# Nanobody designs against SH3 domain-binding glutamic acid-rich-like protein

The target is SH3 domain-binding glutamic acid-rich-like protein from Odontoceti.

Target sequence: MVIRVFIASSSGFVAIKKKQQDVVRFLEANKIEFEEVDITMSEEQRQWMYKNIPLEKKPAQGNPLPPQIFNGNRYCGDYDSFFESKESNTVFSFLGLKSQLASKAEP

Starting nanobody, numbered sequentially along the chain: QVQLVESGGGLVQSGDSLRLSCTASGRTLSGQPVGWYRQAPGKRRELVADIYSSGSTNYADSVKGRFTISRDNTKDTVYLQMNSLKPEDTAVYYCNALFLVDFKEYWGKGTQVTVSS

Here is the predicted structure of the unmutated complex.
């Protein structure tokens, strides 16, 4: 299964762009395999994202904001959940990954 | 059909206050990210302030402490309160909203704010 980060590439909203970058940069730095899904480029992927976020995780008003993080079809969380997982050193569990050892460099 | 409309611009003196309003027709503005931008002649359009459904706000350094962005969901309106206006604040002010149902950004036509010394 692969980590999927749903993003909006064309947003003029700086806070959205910054949060998306923080997620992507973290995954890259830890050599975690992932793919970006740009919801501004695909209505199908945008609708999939909205349908597959659990109802209790959706905001009371409006629609969920990117970034949204999945492992395969399993919802991991939004930026706030991701940030909290980093602060509590539980980010691999948040992503549904077994170990941080995958990021070790080998000669 | 979505239309964003700014209002409240005008000609004022240095030190005065103005309150800009942004409304939408065709869709509900509540729950959507909304921002105020401005563009002075010969300059790039710049973010002034934005507000999210969470109540989180961001401000450009040049306006912190003087401008306040706020939202009234019962009136479906976003405001920019501009206090202690300076000639440097002279610009066309634009409302921008991101509608998450189709992930499209819309811009208003802008409202002119002119601050005389």
């Amino acid at each position: 299964m692969v980590i999927r980060v749903f993003i909006a590439s064309s947003s003029g909203f700086v806070a959205i762009k910054k949060k998306q970058q923080d997620v992507v940069r973290f995954l890259e730095a830890n050599k975690i395999e992932f793919e970006e899904v740009d919801i501004t480029m695909s209505e199908e992927q945008r609708q999939w994202m909205y349908k597959n976020i659990p109802l209790e995780k959706k905001p009371a008003q409006g629609n969920p904001l990117p970034p949204q993080i999945f492992n395969g079809n399993r919802y991991c969380g939004d930026y706030d959940s991701f940030f909290e997982s980093k602060e509590s050193n539980t980010v691999f569990s948040f992503l549904g990954l077994k170990s941080q050892l995958a990021s070790k460099a080998e000669p | 059909q979505v239309q964003l409309v700014e209002s409240g611009g005008g000609l004022v003196q240095s030190g005065d206050s103005l309150r800009l309003s942004c409304t939408a027709s065709g869709r509900t503005l509540s729950g959507q990210p909304v921002g105020w931008y401005r563009q002075a002649p010969g300059k790039r359009r710049e973010l002034v302030a934005d507000i999210y459904s969470s109540g989180s706000t961001n401000y450009a350094d040049s306006v912190k402490g003087r401008f306040t962005i706020s939202r009234d969901n019962t009136k479906d309106t976003v405001y920019l309160q501009m206090n202690s206006l300076k000639p440097e604040d002279t610009a066309v002010y634009y409302c921008n909203a991101l509608f998450l149902v189709d992930f499209k950004e819309y811009w208003g036509k802008g409202t002119q704010v002119t601050v005389s010394s």

All structures and outcomes here are computed predictions, and no binding has been measured.

## The CDR1 edge and CDR3

The edit p.Ser30Ile gives a better predicted binder than the starting design. In CDR1, Ser30 has no consistent partner, whereas isoleucine rests against Gln61 in a target loop, probably covering the nonpolar part of that side chain. The binder's Phe103 also picks up target Thr40. This design becomes the baseline.

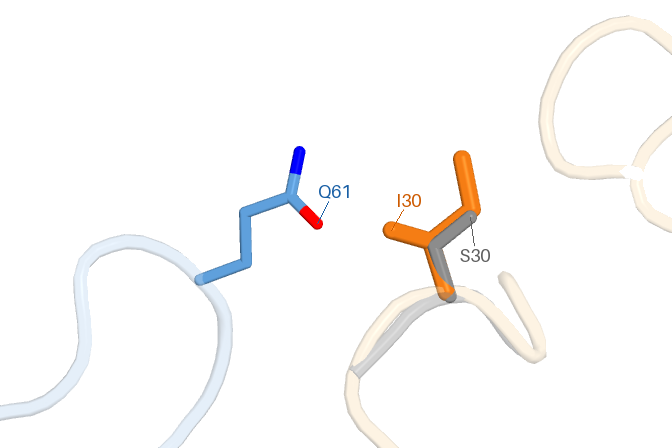
The p.Ser30Ile edit beside target Gln61, with the old side chain in gray, the new one in orange and target residues in blue. Here and below, any dashes link polar atoms that lie close in one sampled model; the text goes by what most predictions agree on, which may be fewer bonds.

With p.Val101Ala, the design comes out ahead in the prediction. Both residues at this CDR3 position hydrogen-bond through their backbone to Arg46 in a target helix, so the contacts do not explain the gain. Ala101 is carried forward.

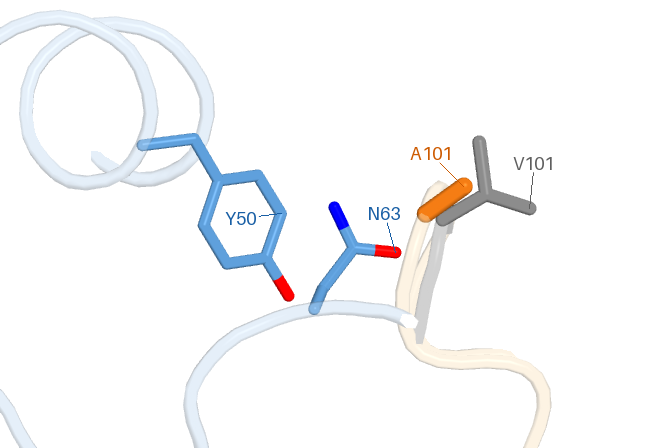
The p.Val101Ala edit with target Tyr50 and Asn63.

The edit p.Asn96Phe is expected to enhance affinity. Asn96 in CDR3 touches target Phe13, and phenylalanine extends that contact to Gly12. A flat, nonpolar ring plausibly suits an aromatic neighbour and the exposed backbone of a glycine. Phe96 joins the baseline.

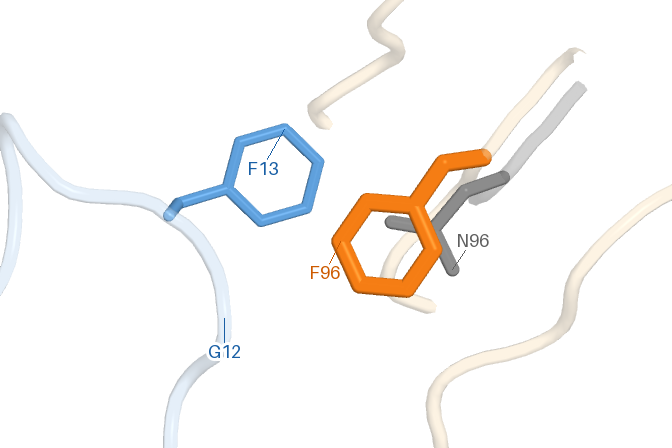
The p.Asn96Phe edit with target Gly12 and Phe13.

The p.Leu98Pro design is a far poorer predicted binder. Leu98 in CDR3 lies against target Phe13, and with proline there is no reliable model of the complex. The shorter side chain may give up that contact while straining the backbone, so leucine stays.

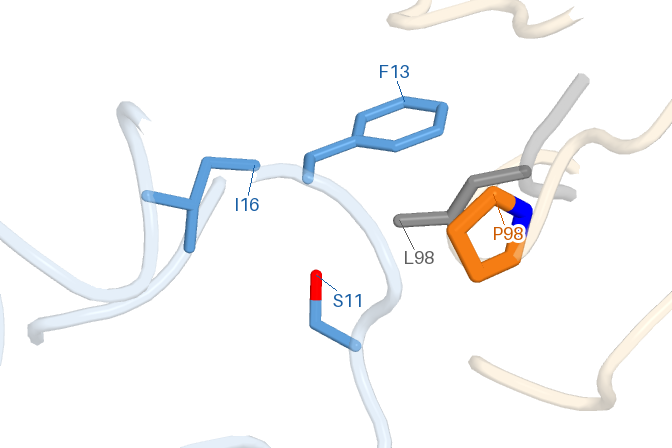
The p.Leu98Pro edit with target Ser11, Phe13 and Ile16.

Introducing p.Ala101Pro puts the design far behind in the prediction. Proline keeps the backbone bond to target Arg46 and adds contact with Tyr50, while the binder's Leu47 reaches target Val14. However, the backbone of binder Leu100 switches its hydrogen bond from target Tyr50 to Asn63. The rigid ring may reshape CDR3 at a cost the new contacts cannot repay, and the edit is dropped.

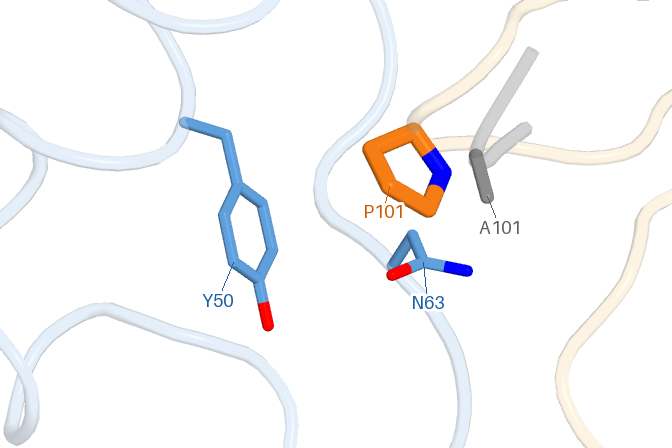
The p.Ala101Pro edit with target Tyr50 and Asn63.

## Around target Phe13

The edit p.Gly35Leu is expected to reduce affinity sharply. Gly35 in CDR1 only grazes target Phe13, and leucine leaves the binder without a dependable placement. Glycine, which is retained, may provide room that the target's ring needs.

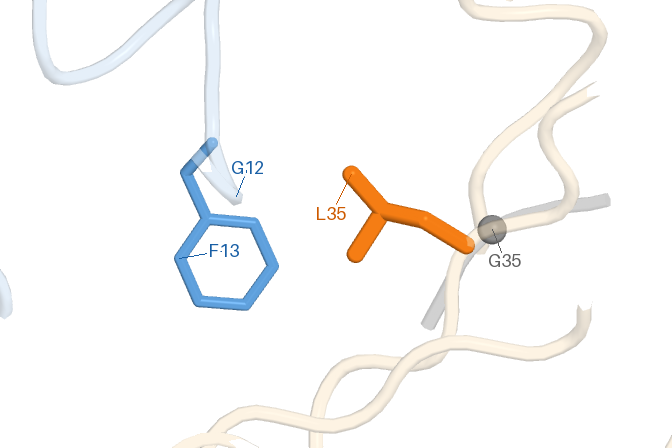
The p.Gly35Leu edit with target Gly12 and Phe13.

With p.Phe96Trp, the nanobody is a much poorer predicted binder. Phe96 sits against target Gly12 and Phe13, but the tryptophan version yields no trustworthy arrangement. The double ring is probably too large for this space, and the baseline is unchanged.

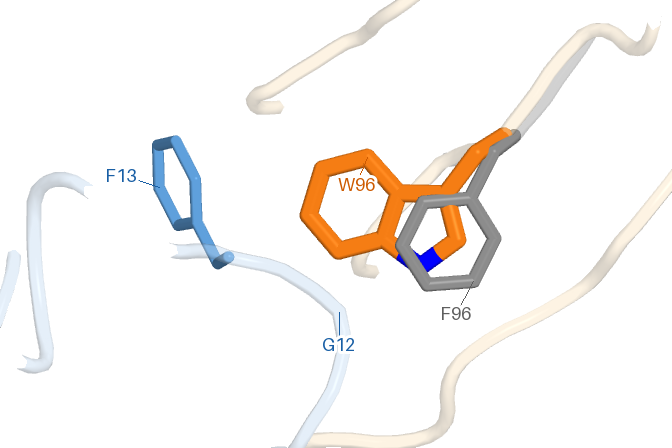
The p.Phe96Trp edit with target Gly12 and Phe13.

The p.Asp50Ile design comes out far behind in the prediction. Asp50 in CDR2 contacts target Phe13, so a hydrophobic replacement might seem a natural match, yet the modelled complex becomes uncertain. Aspartate stays, its compact shape or polarity apparently mattering here.

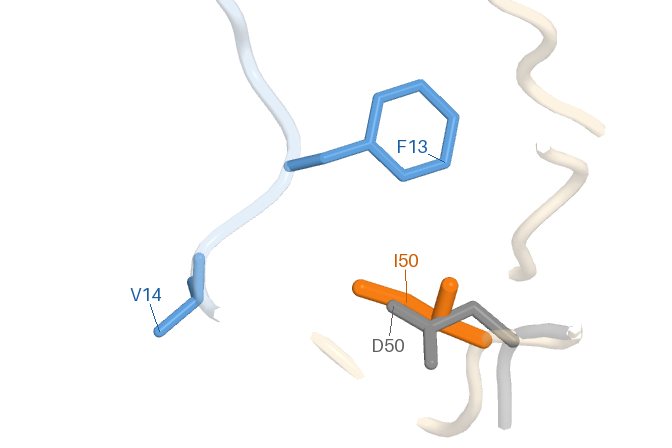
The p.Asp50Ile edit with target Phe13 and Val14.

A large reduction in affinity is expected from p.Leu98Tyr. Leucine's contact with target Phe13 gives way to a complex that cannot be modelled with assurance. Taken with proline, this suggests that the position needs leucine's particular size and shape, and it is kept.

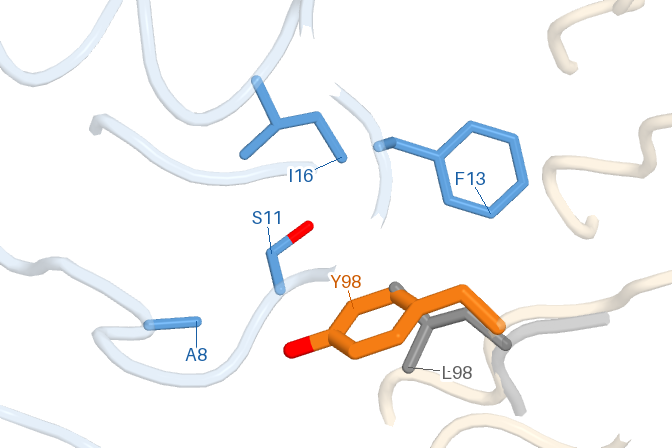
The p.Leu98Tyr edit with target Ala8, Ser11, Phe13 and Ile16.

## CDR3 and the Phe13 pocket

The reversion p.Ala101Val makes a poorer predicted binder. Here valine only brushes target Arg46, Gln47, Tyr50 and Asn63, without alanine's backbone bond to Arg46. That loss may contribute, although valine did make the bond in the starting design. Alanine remains.

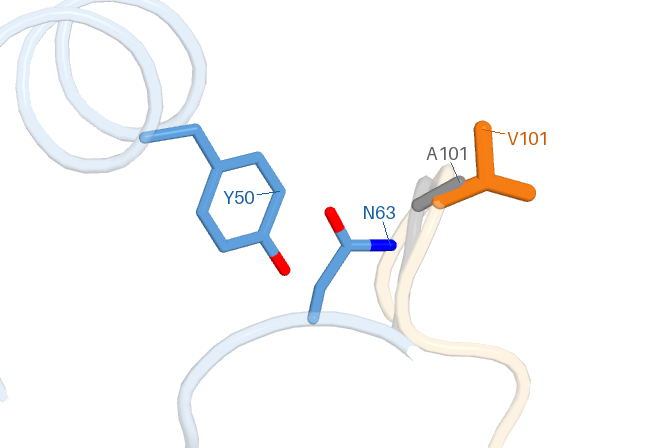
The p.Ala101Val edit with target Tyr50 and Asn63.

The edit p.Asp50Leu is expected to reduce affinity greatly. As with isoleucine, aspartate's contact with target Phe13 is replaced by no credible binding arrangement. Two differently branched hydrophobic residues now fare alike, which points to bulk or lost polarity more than to branching. Asp50 is retained.

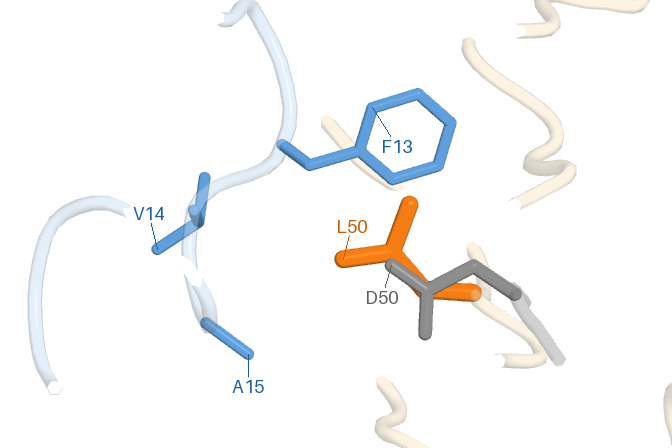
The p.Asp50Leu edit with target Phe13, Val14 and Ala15.

With p.Phe96His, the design falls behind in the prediction. Histidine still meets target Gly12 and Phe13, but the binder's Glu105 loses a hydrogen bond to target Ser11. A smaller, more polar ring probably fills this site less well, so Phe96 stays.

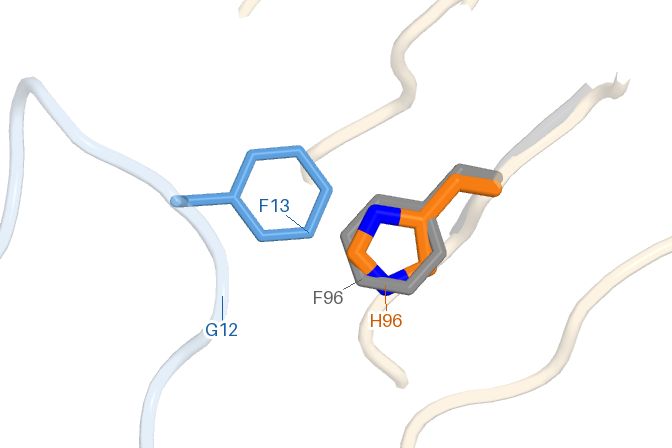
The p.Phe96His edit with target Gly12 and Phe13.

## CDR2 and the rim of the interface

The p.Ser53Trp design is a far poorer predicted binder. Ser53 in CDR2 makes only glancing contact with target Gln61, and tryptophan leaves the docking unresolved. The large ring may crowd that target loop, and the edit is set aside.

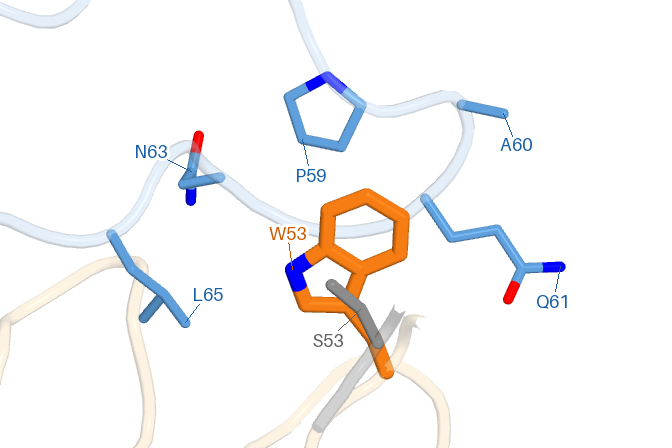
The p.Ser53Trp edit with target Pro59, Ala60, Gln61, Asn63 and Leu65.

For p.Tyr52Lys, a steep drop in affinity is expected. Tyr52 in CDR2 lies against target Phe13 and Ala15, whereas lysine gives no reliable complex. A flexible, charged chain is probably a weak substitute for a ring on this nonpolar patch. Tyrosine stays.

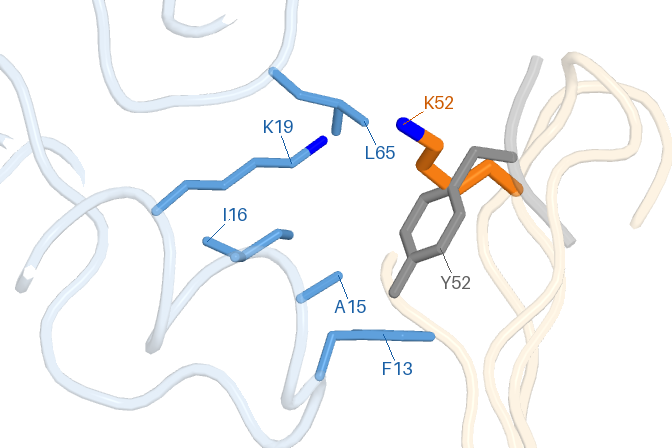
The p.Tyr52Lys edit with target Phe13, Ala15, Ile16, Lys19 and Leu65.

The edit p.Ile30Phe comes out a long way behind in the prediction. Both side chains rest on target Gln61, so the contacts leave the difference unexplained. Hydrophobic character alone appears insufficient here, and Ile30 is kept.

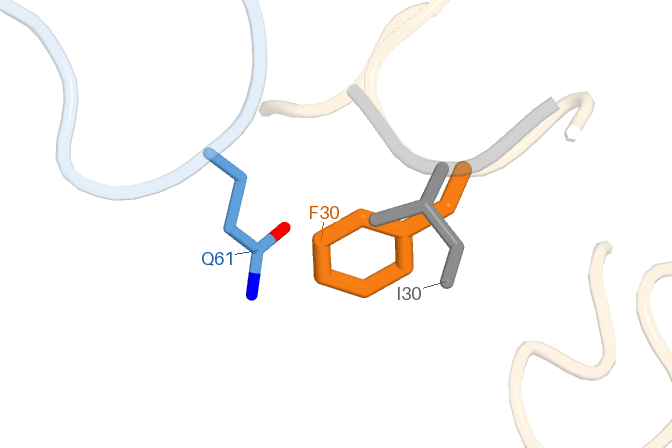
The p.Ile30Phe edit with target Gln61.

With p.Tyr52Asn, the result is a much poorer predicted binder. Asparagine gives up tyrosine's contacts with target Phe13 and Ala15 and merely skims Leu65. Like lysine, it lacks the broad aromatic face that this site seems to need, and it is not adopted.

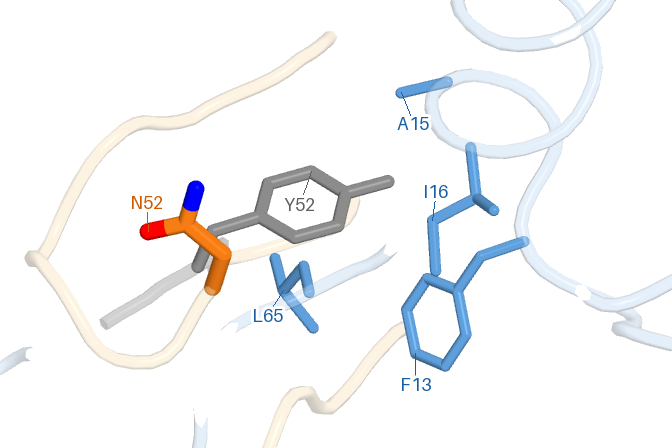
The p.Tyr52Asn edit with target Phe13, Ala15, Ile16 and Leu65.

Together, p.Asn58Leu + p.Asp102Gln are expected to enhance affinity. In CDR2, Asn58 hardly reaches target Ala15, while leucine settles against Val14 in the same helix. In CDR3, position 102 only grazes target Arg46 as either residue, and the binder's Phe103 loses its contact with that arginine. The new hydrophobic pairing is a plausible contributor, but neither edit is tested alone, so neither can take the credit. Both enter the baseline.

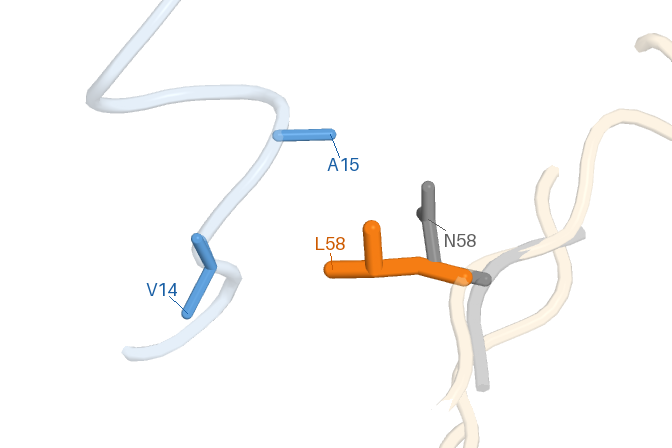
The p.Asn58Leu edit with target Val14 and Ala15.

## CDR3 against the Gly12 loop and the Arg46 helix

The p.Phe96Leu design comes out behind in the prediction. Leucine keeps the contacts with target Gly12 and Phe13, and the binder's Glu105 gains one with Phe13. Considered alongside asparagine, histidine and tryptophan, this suggests a preference for a flat, nonpolar ring of moderate size. Phe96 remains.

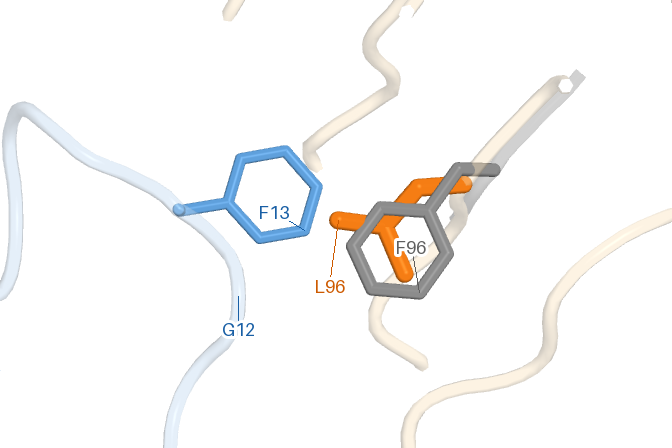
The p.Phe96Leu edit with target Gly12 and Phe13.

The edit p.Ala101Ile finishes about level with the baseline in the prediction. Isoleucine preserves the backbone bond to target Arg46 and adds contact with Asn63, while the binder's Phe103 regains Arg46. These additions bring no clear benefit, so alanine stays. Since isoleucine is tolerated, size alone is unlikely to explain valine's poorer showing.

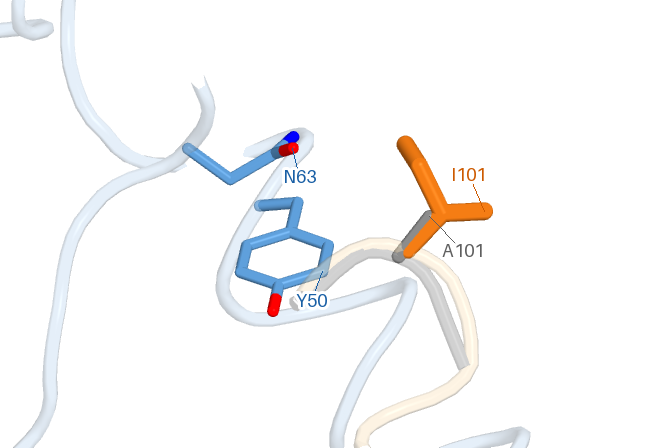
The p.Ala101Ile edit with target Tyr50 and Asn63.

## The complex as a whole

The best design carries p.Ser30Ile + p.Asn58Leu + p.Asn96Phe + p.Val101Ala + p.Asp102Gln. It is a far better predicted binder than the starting nanobody, and its interface is modelled with confidence.

Final sequence: QVQLVESGGGLVQSGDSLRLSCTASGRTLIGQPVGWYRQAPGKRRELVADIYSSGSTLYADSVKGRFTISRDNTKDTVYLQMNSLKPEDTAVYYCFALFLAQFKEYWGKGTQVTVSS

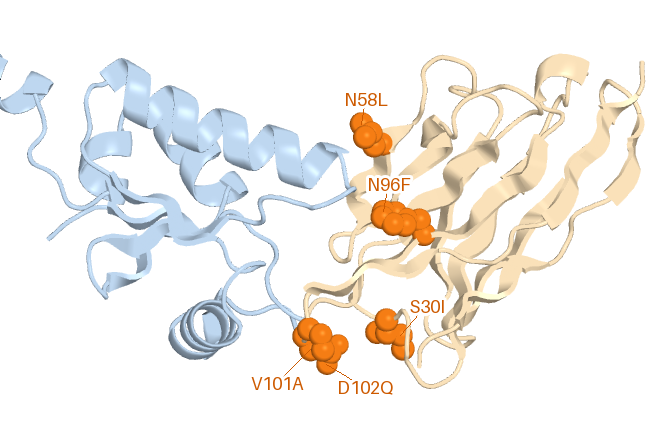
The whole final complex, with the target in pale blue, the binder in pale orange and the side chains that differ from the start as orange spheres.

## What the target wants from a binder

The predictions favor a closely fitted pocket around target Phe13, formed by binder Pro33, Asp50, Tyr52, Phe96 and Leu98. They prefer a nonpolar single ring at 96, leucine at 98 and aspartate at 50, with glycine at 35 apparently leaving room. At 52 they favor tyrosine, which also hydrogen-bonds to the backbone of target Ala15. Binder Tyr37 and Glu105 bond to the backbone of target Gly12, and Glu105 to Ser11 as well, though neither binder residue is varied.

Along CDR3, the favored model has backbone hydrogen bonds from binder Leu100 to target Tyr50 and from binder position 101 to target Arg46. Alanine is enough at 101, and isoleucine does about as well. The side chains of Leu100 and Phe103 are untested, but the first covers target Asn63 and Leu65, and the second Ala8, Ser11, Ile39, Thr40 and Pro66. At the rim, the predictions favor isoleucine at 30 against target Gln61, and leucine at 58 against target Val14, the latter supported only in combination with Gln102.

The predictions weigh against proline at binder positions 98 and 101, valine at 101, aliphatic replacements for Asp50 and loss of the ring at 52. They also disfavor leucine at 35, phenylalanine at 30, tyrosine at 98 and tryptophan at 53 or 96. Overall, they favor moderately sized nonpolar additions that leave the Phe13 pocket and the CDR3 backbone bonds intact.